The target is a Clostridium protein containing the putative catalytic core domain of the NTP pyrophosphohydrolase MazG. Its site is a mostly helical surface, where aromatic and aliphatic side chains lie among acidic and basic ones.

Target sequence: MELYKVYVSYKELNKEYVEYIEGILDKKIQDNSDIKITEKLNKFKNAFEELKVKSDEIDIDEKDKENLKDLQYLIVDAIFISYDLINFYTNNHIERFKMRITNYINKIRRVEHNLI

Starting minibinder, 70 residues: MSEELEFFLSEVIDFIEFVYNFYRLEGGIPKRLIRQIRDYLEELEKYIGESPEARKLYEELKKILREFSQ

This is the structural model for those sequences.
């Protein structure tokens, strides 16, 4: 029950996240001047971090422990890219910022093809 | 090296960094991550004969499986 709720929350959040960061690629940004990007990335990072905390608090049945670990991998991956994107953007590493987005989206789509 | 291969190898580099960071923080590699490593190994294998960079990343991922997946 609790595991399913966290999993659904992750899927909805990551769908919004992927749509948002993919949309950044279309904007052809050239510098770190858009404070809305930083603010939005921080909101996503905080949401994924909160979801990780919830996942750590689940009283999990033995049969579901491996599925919980798989979910936690997905959540942690989203946290790591969020940290990287904020760091690259705020330090004006715009090309690395764009490449990190592209790499995450391509990786997720390989995995999602098999999950969904 | 083709542009498509360059993008793929960059993706693999980011993935390897994530795997090391995840292992450091969580102490284990779950089934989904192991499967993902194997999927990358299969794709890399197509290029190891022609790309020293692909071979280097291939060997790094094989090392990760040997050391962290047990």
């Amino acid at each position: 029950m609790e595991l399913y709720k966290v999993y659904v929350s992750y899927k909805e959040l990551n769908k919004e996240y992927v749509e948002y960061i993919e949309g950044i690629l279309d904007k052809k940004i050239q510098d770190n001047s858009d404070i809305k990007i930083t603010e939005k990335l921080n909101k996503f990072k905080n949401a994924f971090e909160e979801l990780k905390v919830k996942s750590d608090e689940i009283d999990i049945d033995e049969k579901d422990k491996e599925n919980l670990k798989d979910l936690q991998y997905l959540i942690v991956d989203a946290i790591f890219i969020s940290y990287d994107l904020i760091n690259f953007y705020t330090n004006n590493h715009i090309e690395r910022f764009k490449m990190r987005i592209t790499n995450y989206i391509n990786k997720i789509r390989r995995v999602e093809h098999n999950l969904i | 090296m083709s542009e498509e291969l360059e993008f793929f190898l960059s993706e693999v580099i980011d993935f390897i960094e994530f795997v090391y960071n995840f292992y450091r923080l969580e102490g284990g590699i779950p089934k989904r991550l192991i499967r993902q490593i194997r999927d990358y190994l299969e794709e890399l294998e197509k290029y190891i004969g022609e790309s020293p960079e692909a071979r280097k990343l291939y060997e790094e991922l094989k090392k990760i499986l040997r050391e962290f997946s047990q």

The binder meets the site with two helices and a loop. Helix 1 runs past target Tyr73, Phe80, Asn103 and Arg110, while the loop and the start of helix 2 sit by target Asp70 and Tyr73. Each round makes one mutation in the running best. All structures and changes in binding are computed predictions, with no measurement to confirm them.

## Round 1: position 32

Arg32 to Leu, early in binder helix 2, sends computed binding up sharply. Leucine keeps the backbone hydrogen bond to target Asp70 and the packing against Asp70, Tyr73 and Leu74, exchanging Leu115 for Val111. Binder Phe15 also gains contact with target Lys107. A compact hydrophobic group probably suits this largely nonpolar patch better than a long charged one. The mutation is carried forward.

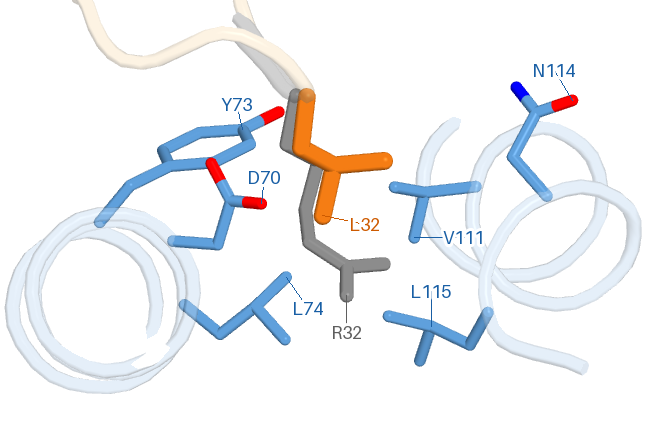
Arg32 to Leu near target Asp70, Tyr73, Leu74 and Val111, with the old side chain gray, the new one orange and target residues blue. Throughout, dashed lines are the polar contacts of just the one model drawn; the description keeps to bonds found in a majority of the models.

## Round 2: position 14

With Asp14 to Trp in helix 1, computed binding goes down. Aspartate forms a salt bridge with target Arg96 and a hydrogen bond to Asn103; tryptophan instead rests against target Phe88 and Arg100. Binder Ser10 also loses its backbone hydrogen bond to Asn103. The new packing apparently cannot repay these polar losses, so Asp14 stays.

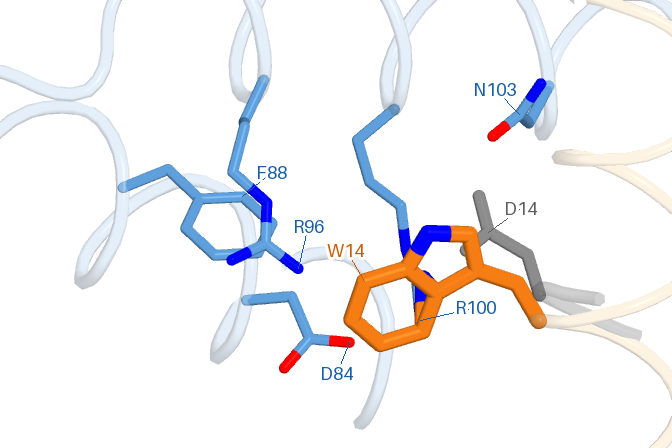
Asp14 to Trp, with target Phe88, Arg96, Arg100 and Asn103.

## Round 3: position 10

Changing Ser10 to Gln in helix 1 takes computed binding far down. Glutamine still touches target Met99 but gives up serine's hydrogen bonding to Asn103, and binder Asp14, Leu32 and Tyr40 lose some packing. The longer side chain may be a poor fit this close to the target helix. Serine is retained.

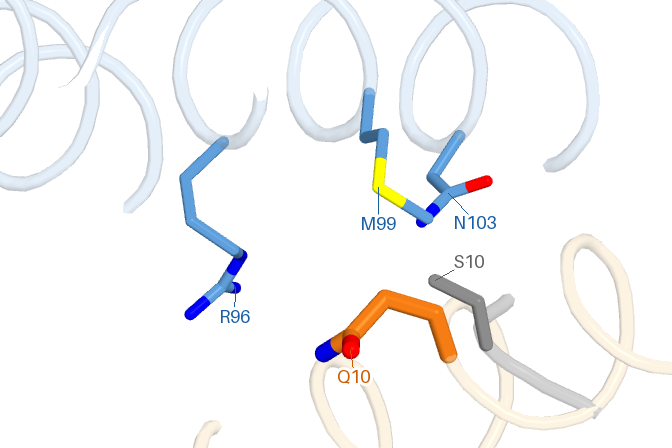
Ser10 to Gln beside target Arg96, Met99 and Asn103.

## Round 4: position 11

Glu11 to Asp shortens a helix 1 side chain, and computed binding goes down steeply. Contact with target Asn103 survives, but the salt bridge to Arg110 disappears, as do the hydrogen bonds from binder Ser10 and Asp14 to Asn103. Since the charge is unchanged, reach is the likely issue. Glutamate stays.

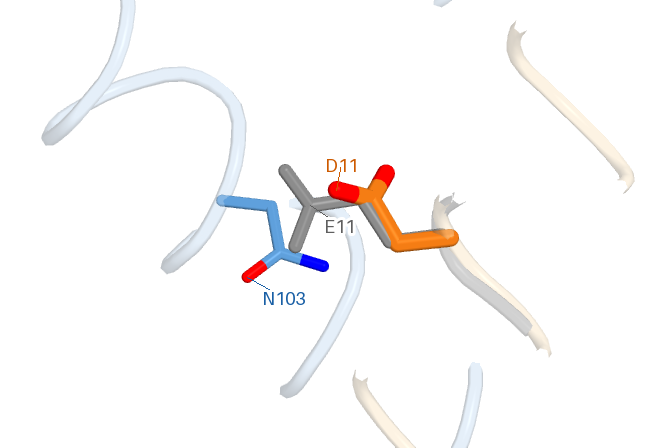
Glu11 to Asp by target Asn103, with the old binder laid onto the new pose.

## Round 5: position 40

After Tyr40 to Glu in helix 2, computed binding goes down by a wide margin. Tyrosine lies against target Arg110, whereas glutamate finds no lasting partner. The binder shifts: its Ser10 stops hydrogen bonding to target Asn103, and its Asp14 approaches the like charge of target Asp84. The ring may help hold the binder in register, and it remains.

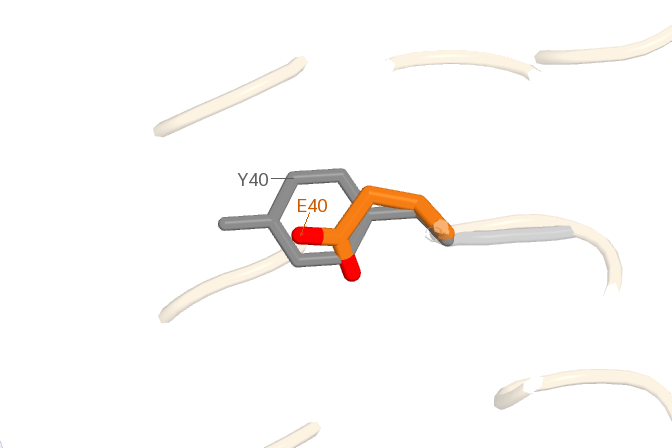
Tyr40 to Glu, with the old binder laid onto the new pose and no target residue near enough to draw.

## Round 6: position 22

Phe22 to Thr, in helix 1, brings computed binding sharply down. Phenylalanine covers target Tyr73 and Val76. The variant cannot be placed reliably on the target, so its contacts are unknown, but small, polar threonine is plausibly unable to cover that hydrophobic surface. The mutation is dropped.

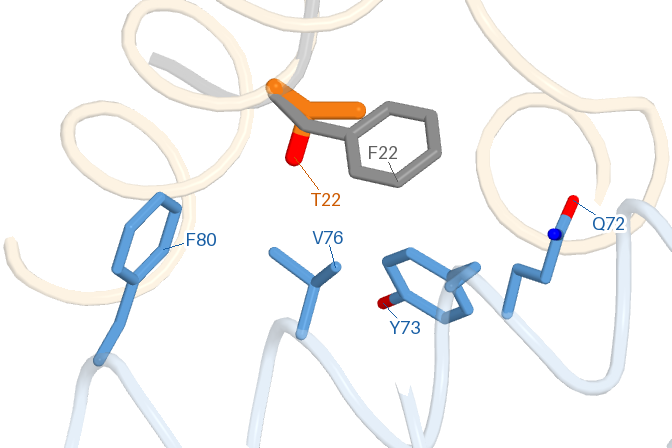
Phe22 to Thr, with target Gln72, Tyr73, Val76 and Phe80.

## Round 7: position 36

On changing Gln36 to Trp in helix 2, computed binding goes far down. Glutamine hydrogen bonds to target Tyr73 and the backbone of Lys107. No trustworthy arrangement emerges for the variant, so crowding by the bulky indole is only a possible explanation. The running best stands.

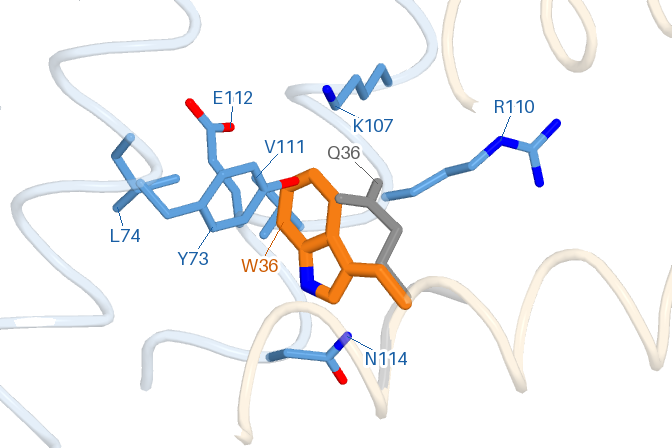
Gln36 to Trp among target Tyr73, Lys107, Arg110 and Val111, with the variant laid onto the earlier design's pose.

## Round 8: position 21

Asn21 to Arg, in helix 1, moves computed binding up. Arginine preserves asparagine's packing against target Phe80 and adds a salt bridge to Asp84. It also comes near the positive charge of target Arg100, but the new pairing seems to outweigh that repulsion. Arg21 joins Leu32 in the running best.

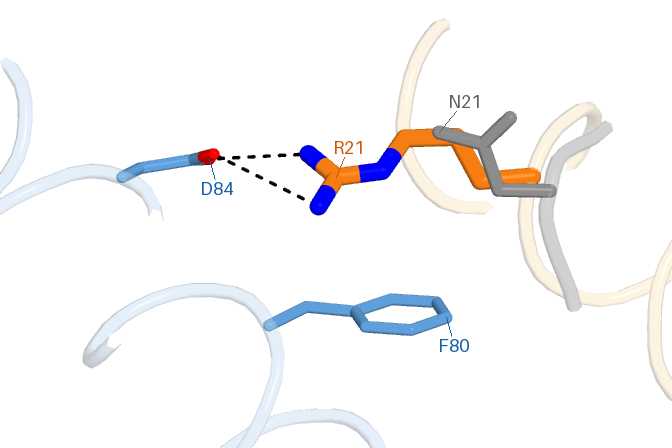
Asn21 to Arg beside target Phe80 and Asp84.

## Round 9: position 17

Glu17 to Val leaves computed binding about the same. This helix 1 glutamate only grazes target Arg96, and valine makes no persistent contact. An opposite charge nearby seems to be worth little without a steady pairing. Glu17 is kept.

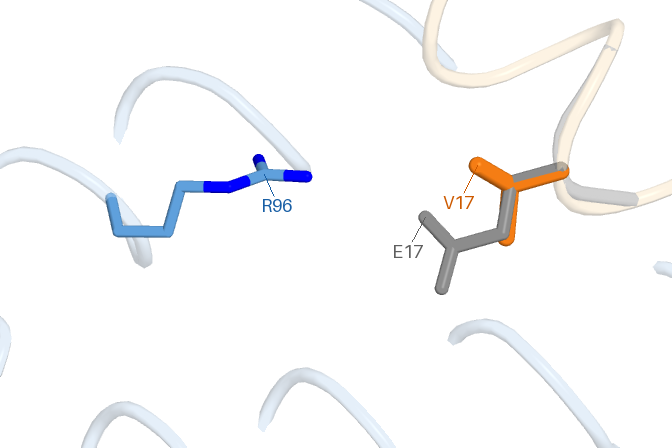
Glu17 to Val near target Arg96.

## Round 10: position 36

With Gln36 to Gly, computed binding hardly moves. The hydrogen bonds to target Tyr73 and the Lys107 backbone vanish, while binder Leu25 gains contact with target Val76. Either those bonds contribute little overall or the new packing offsets their loss. The running best keeps glutamine.

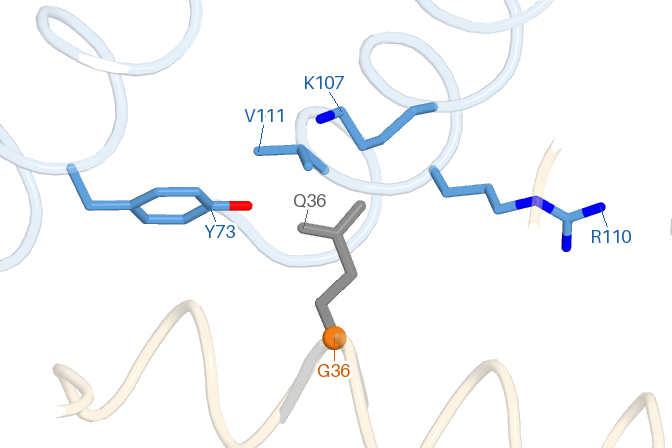
Gln36 to Gly, with target Tyr73, Lys107, Arg110 and Val111.

## Round 11: position 36

Gln36 to Glu drives computed binding a long way down. Glutamate keeps the hydrogen bond to target Tyr73 and trades the bond to the Lys107 backbone for a salt bridge with that lysine. Meanwhile, binder Ser10 loses its hydrogen bonding to target Asn103, and binder Glu11 leaves target Asn106. Because glycine is tolerated, the harm probably comes from the added charge unsettling the wider interface, rather than from the missing amide. The mutation is discarded.

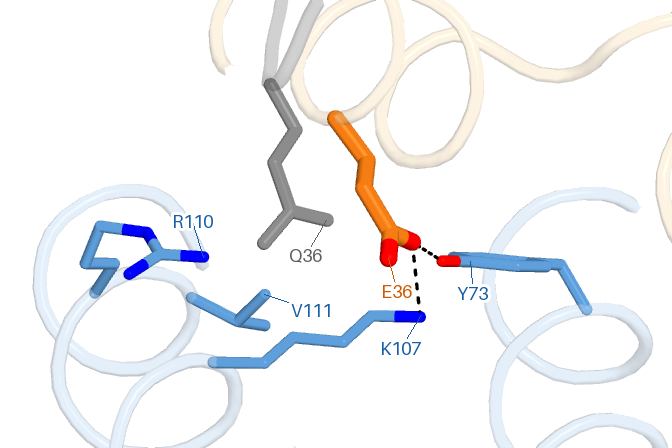
Gln36 to Glu among target Tyr73, Lys107, Arg110 and Val111.

## Round 12: position 45

Glu45 to Lys reverses a charge on helix 2, and computed binding stays roughly level. Neither side chain has a regular partner on the target, which likely explains the indifference. The change is not adopted.

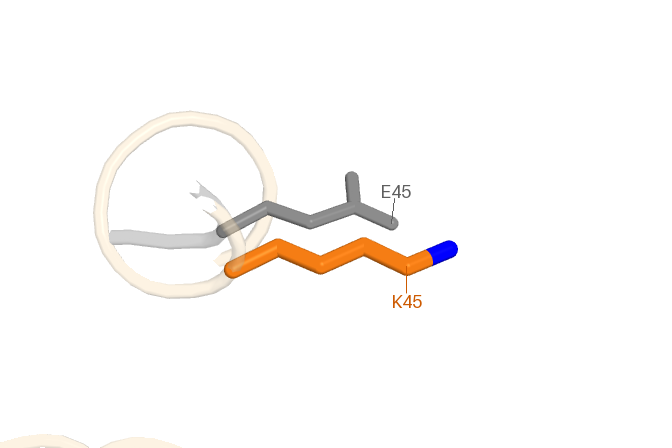
Glu45 to Lys, with no target residue close enough to show.

## Round 13: position 31

Lys31 to Pro, at the start of helix 2, makes little difference to computed binding. Proline still touches target Glu66, though a backbone hydrogen bond to Asp70 goes, along with contact between binder Arg35 and target Asn114. Helices often accept proline in their first turn, which may apply here. Lysine stays.

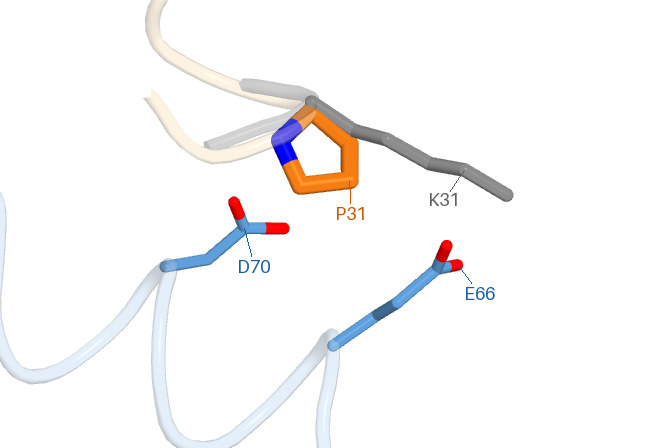
Lys31 to Pro beside target Glu66 and Asp70.

## Round 14: position 33

Trimming Leu33 to Ala in helix 2 makes computed binding go up. Alanine touches target Tyr73 as leucine does, and binder Pro30 and Gln36 now pack against that ring too. The smaller side chain may let its neighbours settle around the tyrosine. Ala33 enters the running best.

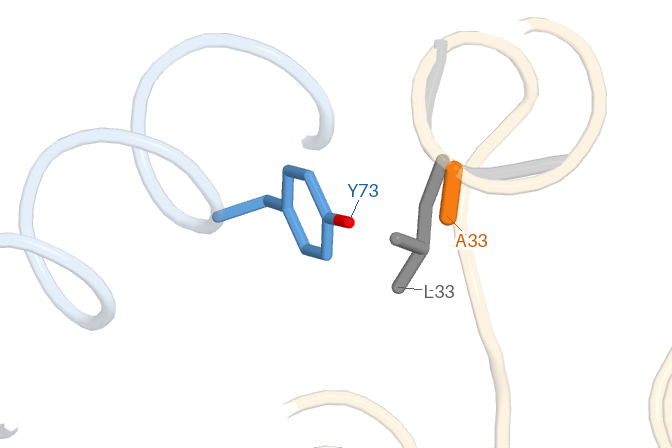
Leu33 to Ala next to target Tyr73.

## Round 15: position 40

Tyr40 to Glu, now alongside Arg21 and Ala33, again sends computed binding far down. This time glutamate replaces the ring's packing with a salt bridge to target Arg110. However, binder Phe8 parts from Arg110, binder Glu11 from target Asn106, and binder Ser10 loses its backbone hydrogen bond to target Asn103. Charge pairing appears to be no substitute for the ring, so Tyr40 remains.

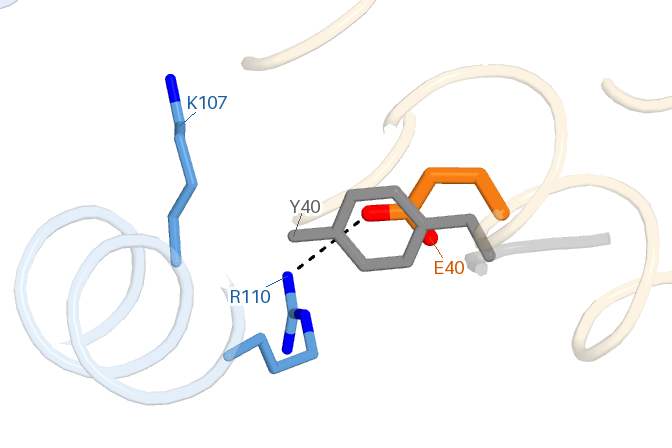
Tyr40 to Glu, with target Lys107 and Arg110.

## Round 16: position 31

After Lys31 to Ala, computed binding is essentially unchanged. Either residue rests against target Glu66. Together with the proline result, this suggests that lysine's length and charge matter little here. The running best is unaltered.

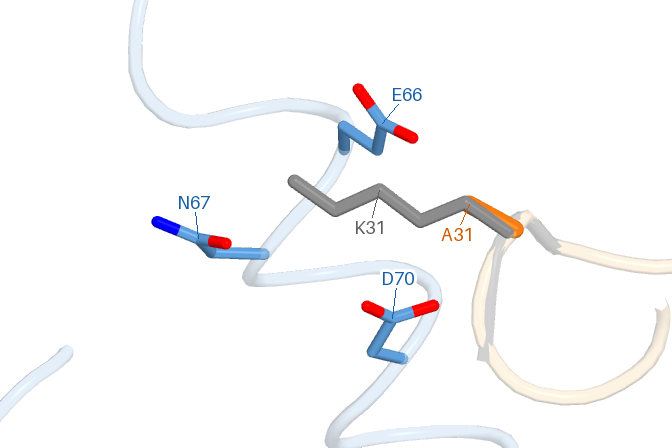
Lys31 to Ala near target Glu66, Asn67 and Asp70.

## Round 17: position 7

Phe7 to Gln, early in helix 1, holds computed binding about steady. Phenylalanine only brushes target Asn103, and glutamine is just as lightly engaged with Thr102, Asn103 and Asn106. The position looks peripheral, and Phe7 stays.

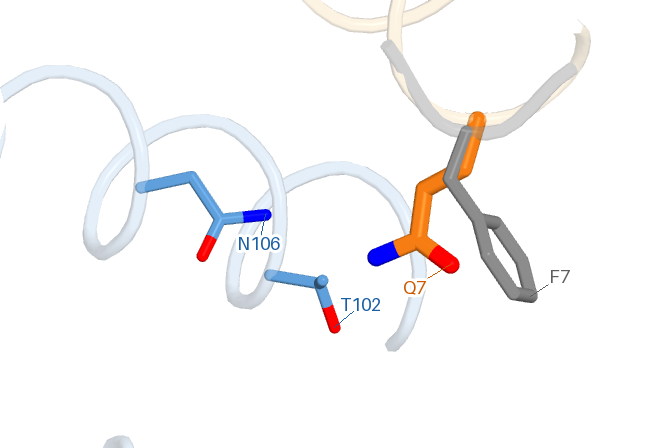
Phe7 to Gln beside target Thr102 and Asn106.

## Round 18: position 12

With Val12 to Ser in helix 1, computed binding shows no clear change. Neither residue makes sustained contact with the target, so the interface probably feels little of the added polarity. Valine is retained.

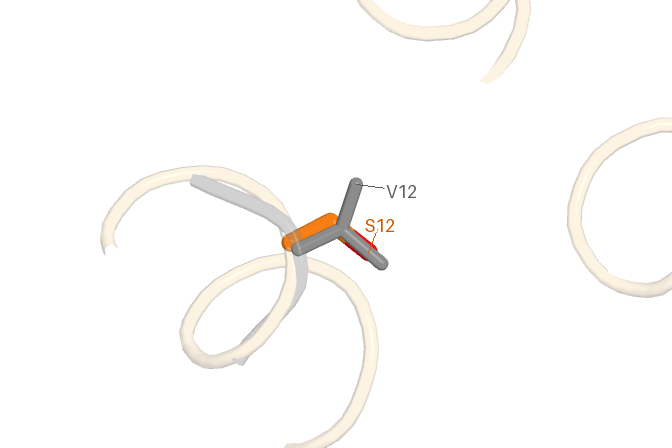
Val12 to Ser, with no target residue within drawing distance.

## Round 19: position 22

Phe22 to Tyr keeps computed binding about where it is. Tyrosine covers target Tyr73 and Val76 just as phenylalanine does. Set against the threonine result, this suggests that the large ring matters and an extra hydroxyl is tolerated. Phe22 stays.

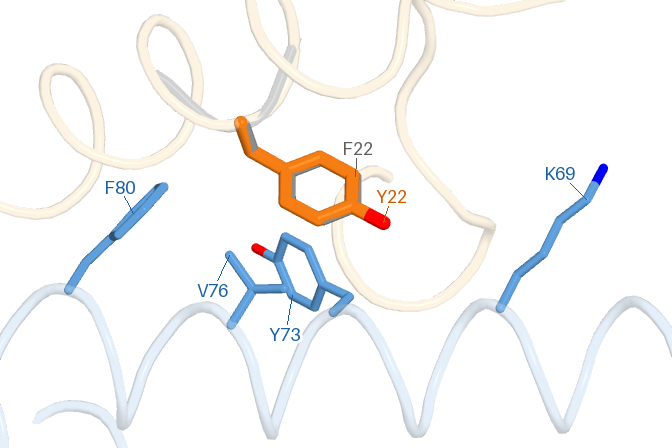
Phe22 to Tyr, with target Lys69, Tyr73, Val76 and Phe80.

## What this target wants

The overall best carries Arg32 to Leu, Asn21 to Arg and Leu33 to Ala. Its computed binding is far above that of the starting design, and its interface is predicted with confidence.

Final sequence: MSEELEFFLSEVIDFIEFVYRFYRLEGGIPKLAIRQIRDYLEELEKYIGESPEARKLYEELKKILREFSQ

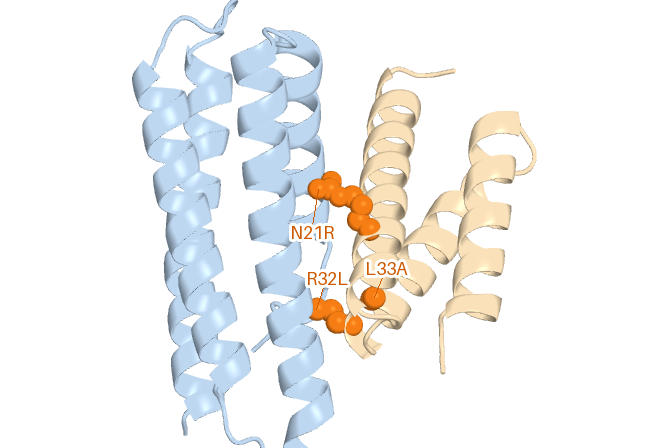
The whole final complex, with the target pale blue, the binder pale orange and the side chains that differ from the start as orange spheres.

The predictions favor nonpolar cover for target Tyr73, Leu74, Val76 and Phe80. On the binder, that means leucine at 32, an aromatic ring at 22 and a small alanine at 33. Binder Phe18 also lies across this patch, although no round tests it. At its edge, arginine at binder position 21 can both touch target Phe80 and reach Asp84.

On the polar side, the predictions favor a precise fit: a small serine at 10 for target Asn103, aspartate at 14 for Arg96 and Asn103, and the full length of glutamate at 11 for Arg110, with tyrosine at 40 packed against that same arginine. Lost hydrogen bonding between binder Ser10 and target Asn103 repeatedly accompanies lower computed binding, even when the mutation lies on the other helix.

Binder positions 7, 12, 17, 31 and 45 accept the substitutions tried with little predicted effect, and position 36 can do without its side chain. The predictions argue against tryptophan at 14 or 36, glutamate at 36 or 40, glutamine at 10, aspartate at 11 and threonine at 22. They favor a new salt bridge only where the surrounding contacts survive it.